Substitutions in a minibinder against excinuclease ABC subunit C

The target was excinuclease ABC subunit C from Bacteroidota, possibly a single domain of the protein.

Target sequence: MEYVVYILYSQKRSRYYVGQTNNIKKRIERHNKDLVPSTKGGSPWKLIKTLEVTNRSEALKLENKIKKRGAKRYLEDNQFGV

Starting minibinder sequence: QEIEEVEENAAAAEEQGDEEQATASVDGILLELEEEQQQQGQDLEQEIQQYRNIYRRIRRRFRLRRLLQ

A model of the two together, with the target as the first chain:
């Protein structure tokens, strides 16, 4: 069973969102149908990045790391490799 | 544990006053558990209720914060 930490961006809200799931396709679909309370009203949400982890505990730890650094900053660090 | 990680995630967002991010981890877990219960036929009601209580607690803290400001 694979978990994914994902980062979304809403141009409408000018905001990033960080979450985790074991079914990324279904979860993105729910975000964009406004079925997720924490992102309701921000659709359409664009998937920016997915990061695979082994279980929910590791997903939560990675999610926390990304949130503390800030999603934009984290993406810059990992997209550049430097 | 997972609950500790969820509370740490909430605390970080609470320091920034970001209620949406403070509840994000709990929302995700609740959606996930709901999907697992439906797909696999497992009885996850006790775990779901545990995370609902955490969600309510986080929301209550933000309400109190607004009242104190």
């Amino acid at each position: 069973m694979e978990y994914v930490v994902y980062i979304l961006y809403s141009q409408k809200r000018s905001r990033y969102y960080v979450g985790q799931t074991n079914n990324i396709k279904k979860r993105i679909e729910r975000h964009n149908k406004d079925l997720v309370p924490s992102t309701k009203g921000g659709s359409p949400w664009k998937l920016i990045k997915t990061l695979e982890v082994t279980n929910r505990s590791e997903a939560l730890k990675l999610e926390n790391k990304i949130k503390k650094r800030g999603a934009k900053r984290y993406l810059e660090d990992n997209q550049f490799g430097v | 544990q997972e609950i500790e990680e969820v509370e740490e995630n909430a605390a970080a967002a609470e320091e920034q006053g970001d209620e949406e991010q403070a509840t994000a981890s709990v929302d995700g877990i609740l959606l996930e558990l709901e999907e697992e219960q439906q797909q696999q036929g497992q009885d996850l009601e006790q775990e779901i209720q545990q995370y609902r209580n955490i969600y309510r607690r986080i929301r209550r803290r933000f309400r109190l914060r607004r009242l104190l400001q």

All structures and binding outcomes described here were computed, and none was measured.

The first variant, p.Leu31Arg in the binder's second helix, scored below the starting design. Leu31 had rested against target Arg27 and Val36, whereas the arginine variant could not be placed reliably on the target. The substitution probably gave up a useful nonpolar contact while bringing a positive charge next to target Arg27. Leucine was retained.

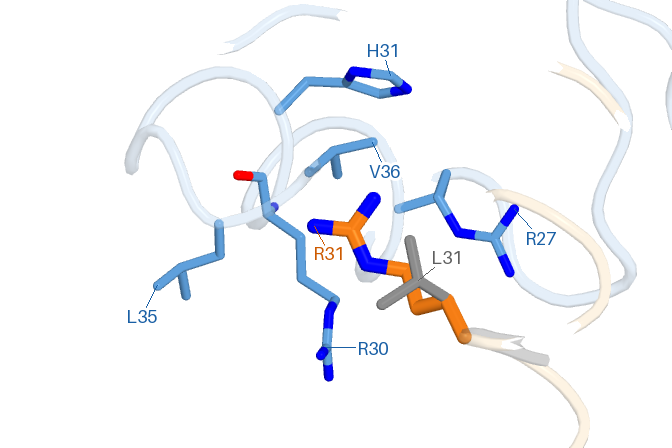
Close-up of p.Leu31Arg laid onto the earlier design's pose, with the old side chain in gray, the new one in orange and target residues, including Arg27, Arg30 and Val36, in blue. These views use one predicted model apiece and draw its polar contacts as dashes; a bond that most other predictions lack is treated as absent in the text.

In the same helix, p.Gly28Asn was predicted to be tolerated, scoring about level with the starting design. Gly28 had formed a hydrogen bond to target Arg27 through its backbone. Asparagine made hydrogen bonds to target Tyr6, Tyr17 and Arg27 and lay against Gly19. These added contacts brought no clear benefit, perhaps because stripping water from the amide offset them, and glycine stayed.

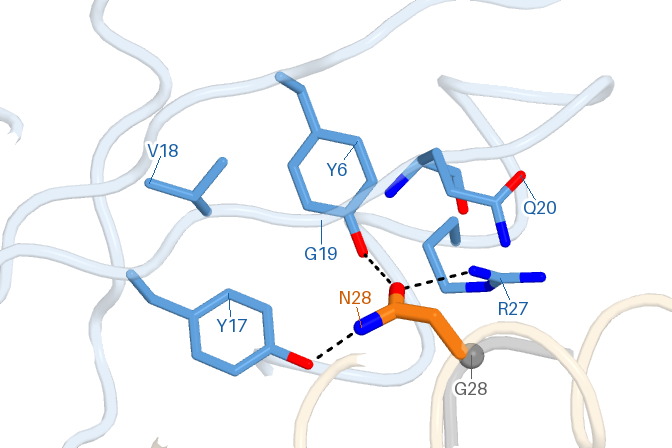
The p.Gly28Asn substitution with target Tyr6, Tyr17, Gly19 and Arg27.

With p.Asp27Val, also in the second helix, the modelled interface deteriorated. Binder Asp27 had sat against target Pro37 and hydrogen-bonded to both the backbone and the side chain of Ser38. A valine side chain cannot form such bonds, which may explain why, in this sequence context, no dependable binding arrangement emerged. The starting design remained the best design so far.

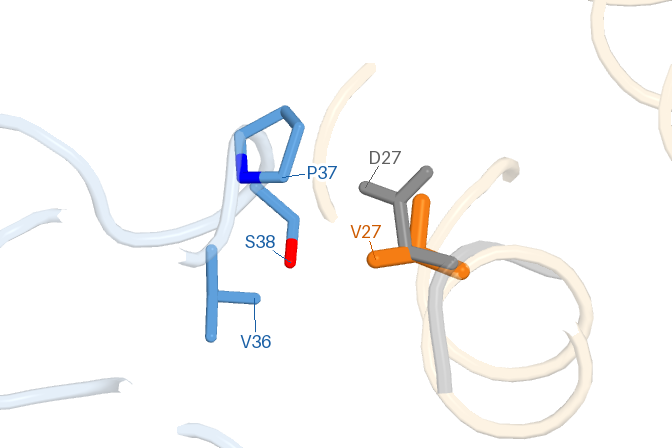
The p.Asp27Val variant overlaid on the earlier design's pose, beside target Val36, Pro37 and Ser38.

The second-helix substitution p.Glu32Ser left predicted binding essentially unchanged. Glu32 had lain against target Tyr3 and Asn22, hydrogen-bonding to both, and had formed a salt bridge with Arg56. Serine instead made a hydrogen bond to target Arg27. Elsewhere, hydrogen bonds were lost from binder Asn9 to the backbone of target Asn64 and from the backbone of binder Gln21 to target Lys67. The result suggested that a small polar residue could do without the salt bridge, but the substitution was not adopted.

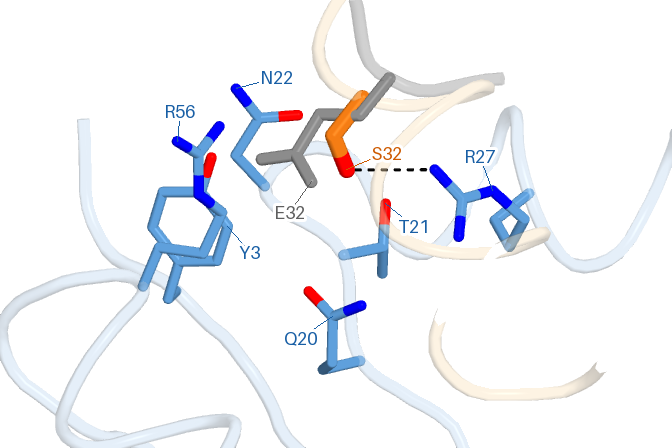
The p.Glu32Ser substitution among target Tyr3, Asn22, Arg27 and Arg56.

One position further along, the p.Leu33Arg variant was predicted to bind worse than the starting design. Leu33 had only grazed target Arg56, so there was little direct contact to lose, yet the variant's position on the target became uncertain. Repulsion from that arginine or a disturbance of the binder's own fold could have been responsible. Leu33 was kept.

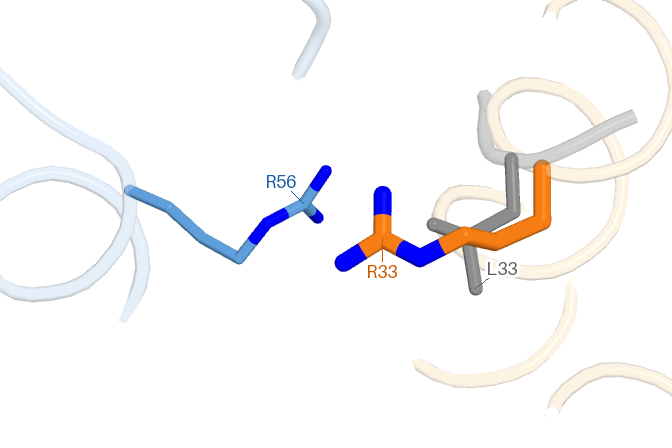
The p.Leu33Arg substitution next to target Arg56.

The substitution p.Glu32Arg was predicted to be damaging. Glutamate had hydrogen-bonded to target Tyr3 and Asn22 and paired with Arg56, while arginine yielded no trustworthy model of the complex. A long, positively charged side chain was plausibly a poor match for a site bordered by target Arg27 and Arg56. The variant was set aside.

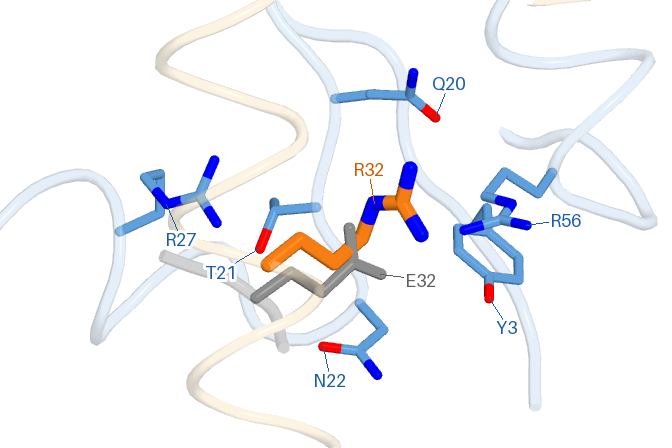
Close-up of p.Glu32Arg with target Tyr3, Asn22, Arg27 and Arg56.

The variant p.Glu35Asp, further along the second helix, scored above the starting design. Glu35 had leaned on target Lys26 and formed a salt bridge with Arg30. Aspartate formed salt bridges with both, suggesting that the shorter side chain held its charge in a better place. Elsewhere, binder Glu5 gained a hydrogen bond to target Ser57 and binder Gln21 came against target Val18, while binder Glu32 lost its packing against target Tyr3. This became the best design so far.

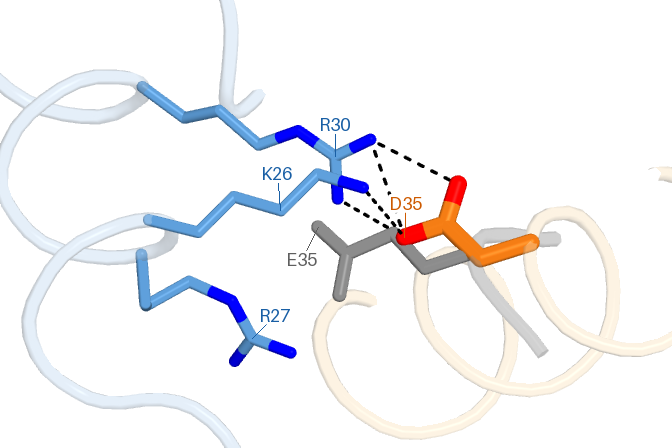
The p.Glu35Asp substitution facing target Lys26, Arg27 and Arg30.

On that background, p.Gln16Trp in the first helix was predicted to be neutral. Glutamine had made only marginal contact with target Lys67, and tryptophan did no more. The large ring apparently found no additional surface to cover, and it was not carried forward.

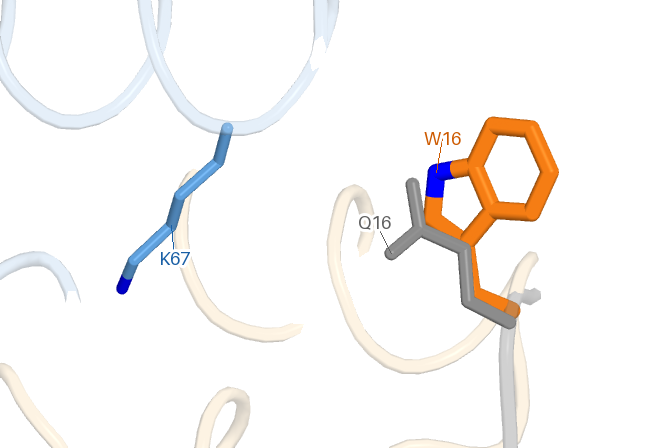
The p.Gln16Trp substitution near target Lys67.

The p.Asp27Leu variant scored below the best design so far. Aspartate had contacted target Pro37 and hydrogen-bonded to Ser38, but with leucine the binder had no well-defined placement. As with valine, a nonpolar side chain introduced on its own seemed not to repay the loss of hydrogen bonds to this target loop. Aspartate stayed.

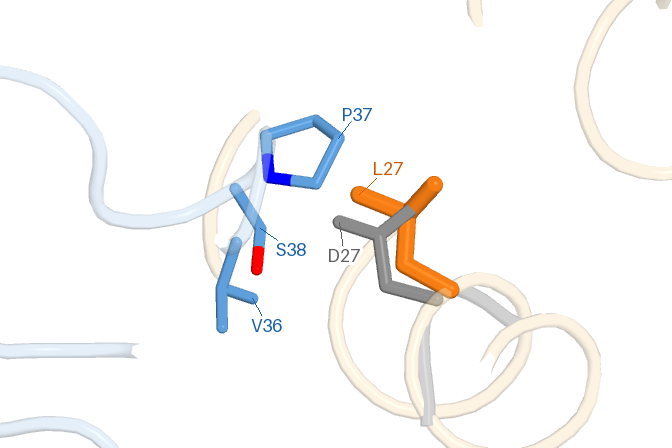
The p.Asp27Leu variant superimposed on the earlier design's pose, with target Val36, Pro37 and Ser38.

With p.Val6Tyr + p.Glu32Tyr, the modelled interface deteriorated sharply. Val6, in the binder's first helix, had rested on target Leu60. In the best design so far, Glu32 had hydrogen-bonded to target Tyr3 and the Asn22 backbone and formed salt bridges with Arg27 and Arg56. The new complex was too uncertain to assign contacts to either tyrosine. Aromatic bulk may have crowded one site or both, but the effects could not be separated, and neither substitution was kept.

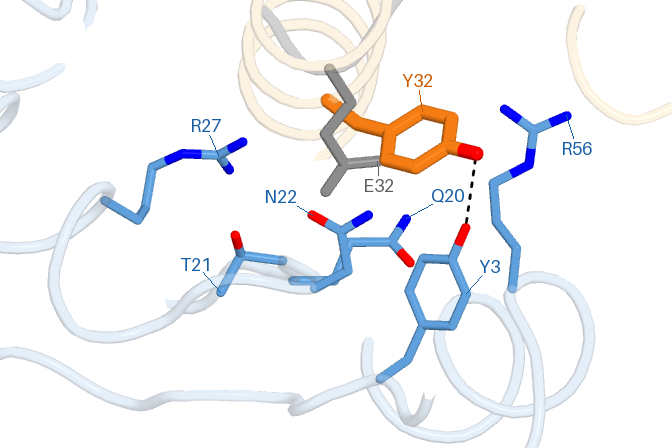
The p.Glu32Tyr substitution with target Tyr3, Asn22, Arg27 and Arg56.

Near the start of the first helix, p.Glu2Ile was predicted to be advantageous. Glu2 had lain against target Arg56 and Leu60 and formed a salt bridge with Arg56. Isoleucine gave up the charge pairing, kept both packing contacts and also reached target Ser57. Nonpolar coverage of this target helix appeared to be worth more than the salt bridge. Ile2 joined Asp35 in the best design so far.

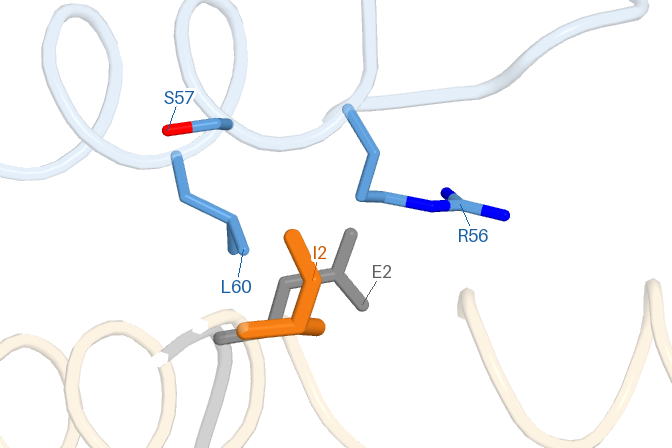
The p.Glu2Ile substitution beside target Arg56, Ser57 and Leu60.

The second-helix variant p.Ile29Val scored about the same as that design. Isoleucine and valine both nestled against target Arg56, so the extra carbon of isoleucine seemed to matter little. Ile29 was left in place.

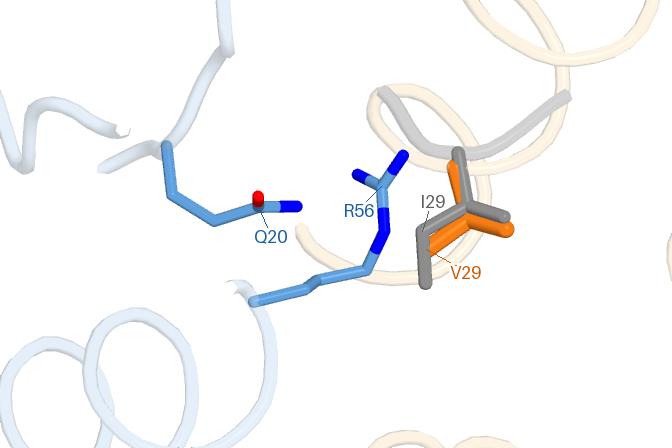
Close-up of p.Ile29Val with target Gln20 and Arg56.

The p.Glu8Arg + p.Glu32Ile variant was predicted to bind far worse than the best design so far. Glu8, in the first helix, had only skimmed target Asn64. Glu32 had hydrogen-bonded to target Thr21 and the Asn22 backbone and paired with Arg27 and Arg56. No reliable complex was obtained with the new residues. Placing isoleucine in so polar a site was a likely cause, although a contribution from binder Arg8 could not be excluded. Both substitutions were dropped.

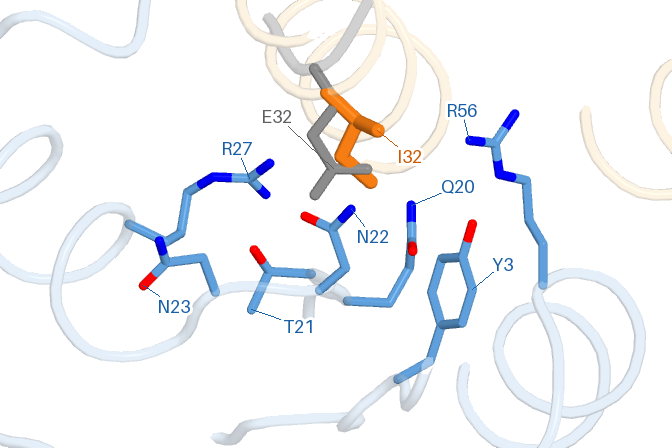
The p.Glu32Ile substitution among target Thr21, Asn22, Arg27 and Arg56.

With p.Glu5Leu + p.Ala12Thr, both in the first helix, the modelled interface improved greatly. Leu5 lost glutamate's hydrogen bond to target Ser57 but still covered Ser57, Leu60 and Lys61. Ala12 had touched target Lys68, and threonine kept that contact, extended it to Lys67 and hydrogen-bonded to Asn64. Binder Asn9 also gained contact with target Glu63 and a hydrogen bond to Lys67, while binder Glu20 lost its salt bridge to target Arg15. Leucine plausibly suited the nonpolar surface around target Leu60, and threonine the more polar stretch beyond it, but neither was tested alone. Both were carried forward.

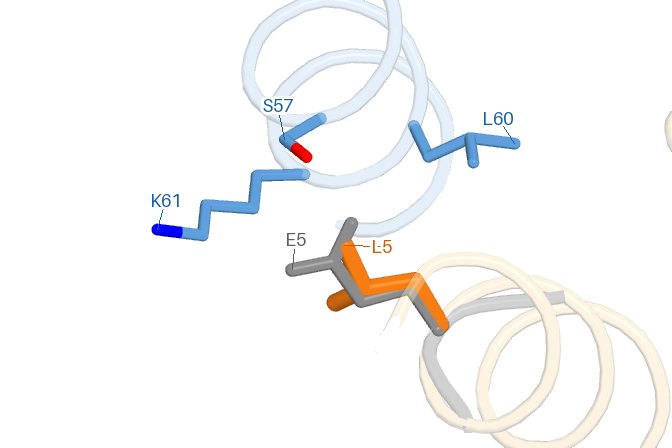
The p.Glu5Leu substitution against target Ser57, Leu60 and Lys61.

The combination p.Ile2Asp + p.Gly28Tyr scored far below the best design so far. Asp2 kept isoleucine's contacts with target Arg56 and Leu60, added a salt bridge to Arg56 and exchanged packing against Ser57 for a hydrogen bond. Where Gly28 had offered a backbone hydrogen bond to target Arg27, tyrosine pressed against target Tyr17, Val18, Gly19, Gln20 and Arg27 and hydrogen-bonded to the Val18 backbone. Binder Asn9 lost its bond to target Lys67, and binder Gln21 its contact with target Val18. The new contacts did not themselves explain so large a decline. Crowding by tyrosine, the loss of nonpolar Ile2 or both may have contributed, and the pair was rejected.

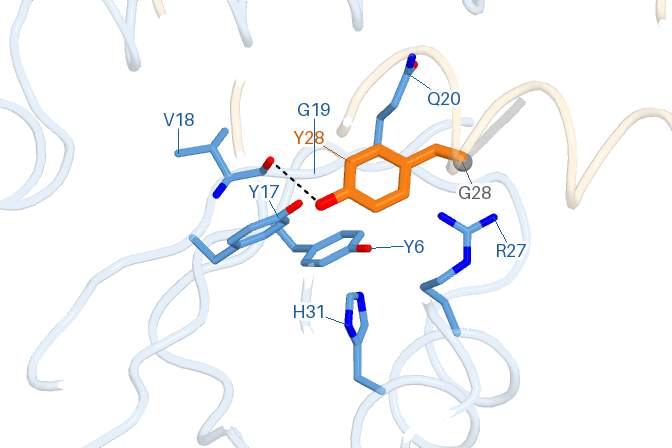
The p.Gly28Tyr substitution with target Tyr17, Val18, Gly19, Gln20 and Arg27.

The substitution p.Asp35Tyr was predicted to be damaging. Tyrosine lay against target Lys26, but aspartate's salt bridges to Lys26 and Arg30 were gone. Together with the earlier comparison against glutamate, this suggested a preference for a short acidic side chain. Asp35 was retained.

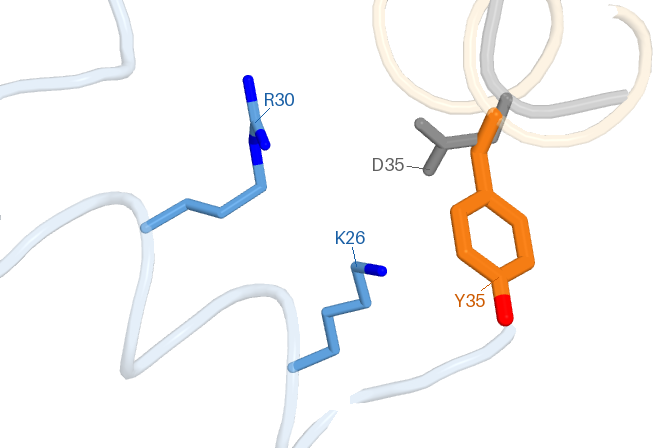
The p.Asp35Tyr substitution facing target Lys26 and Arg30.

The variant p.Glu20Asp + p.Asp27Val + p.Glu32Gln, all in the second helix, scored above the best design so far. Asp20 kept glutamate's contact with target Ser38 and added a salt bridge to Arg13. Val27 lost aspartate's hydrogen bonds to target Ser38 and only brushed Val36, Pro37 and Ser38. Gln32 gave up the salt bridges to target Arg27 and Arg56 and the hydrogen bonds to Thr21 and the Asn22 backbone, instead hydrogen-bonding to Tyr3 and resting against Tyr3 and Asn22. Binder Asn9 lost its contact with target Glu63 and its bonds to Lys67 and the Asn64 backbone.

Given these losses, the contacts did not readily explain the gain, and no single substitution could be credited. Because p.Asp27Val alone had scored below the starting design, its effect either depended on the surrounding sequence or was outweighed here. All three substitutions were kept.

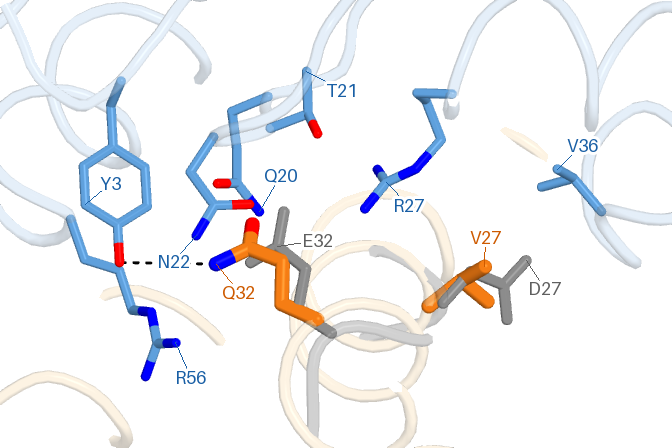
The p.Glu32Gln and p.Asp27Val substitutions with target Tyr3, Asn22, Arg27, Val36 and Arg56.

That variant was the best design overall. It carried p.Glu2Ile + p.Glu5Leu + p.Ala12Thr + p.Glu20Asp + p.Asp27Val + p.Glu32Gln + p.Glu35Asp, had a confidently modelled interface and was predicted to bind far better than the starting design.

Final sequence: QIIELVEENAATAEEQGDEDQATASVVGILLQLEDEQQQQGQDLEQEIQQYRNIYRRIRRRFRLRRLLQ

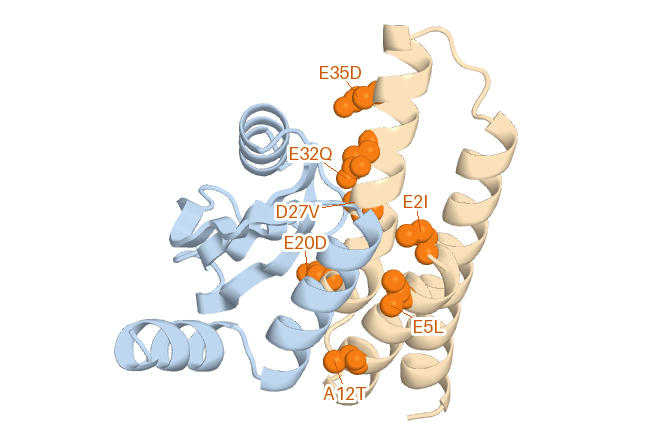
The whole final complex, with the target in pale blue, the binder in pale orange and the side chains that differ from the start as orange spheres.

The predictions favored a binder that engaged this target through two helices. On the first, they favored aliphatic side chains at positions 2, 5 and 6, gathered around target Leu60, although only Ile2 was tested in isolation. Further along, the small polar binder residues Asn9 and Thr12 supplied hydrogen bonds to the backbone of target Leu60 and to Asn64, respectively.

On the second helix, the predictions favored a short acid at position 35, facing target Lys26 and Arg30, and leucine at 31, against target Arg27 and Val36. Position 32 accepted the polar residues glutamate, serine and, in combination, glutamine. Position 28 accepted glycine or asparagine, and 29 isoleucine or valine. Binder Asp20, Gln21, Ala24 and Ser25 completed this face, meeting target Arg13, Val18, Tyr17 and Glu63, respectively.

The predictions argued against arginine at binder positions 31, 32 and 33, near the target's own arginines, and against tyrosine at 35. Tyrosine at 6, 28 or 32, isoleucine at 32, aspartate at 2 and arginine at 8 were suspect only as members of pairs predicted to be strongly damaging. At position 27, aspartate was favored over valine or leucine introduced alone, and valine was accepted only alongside other substitutions.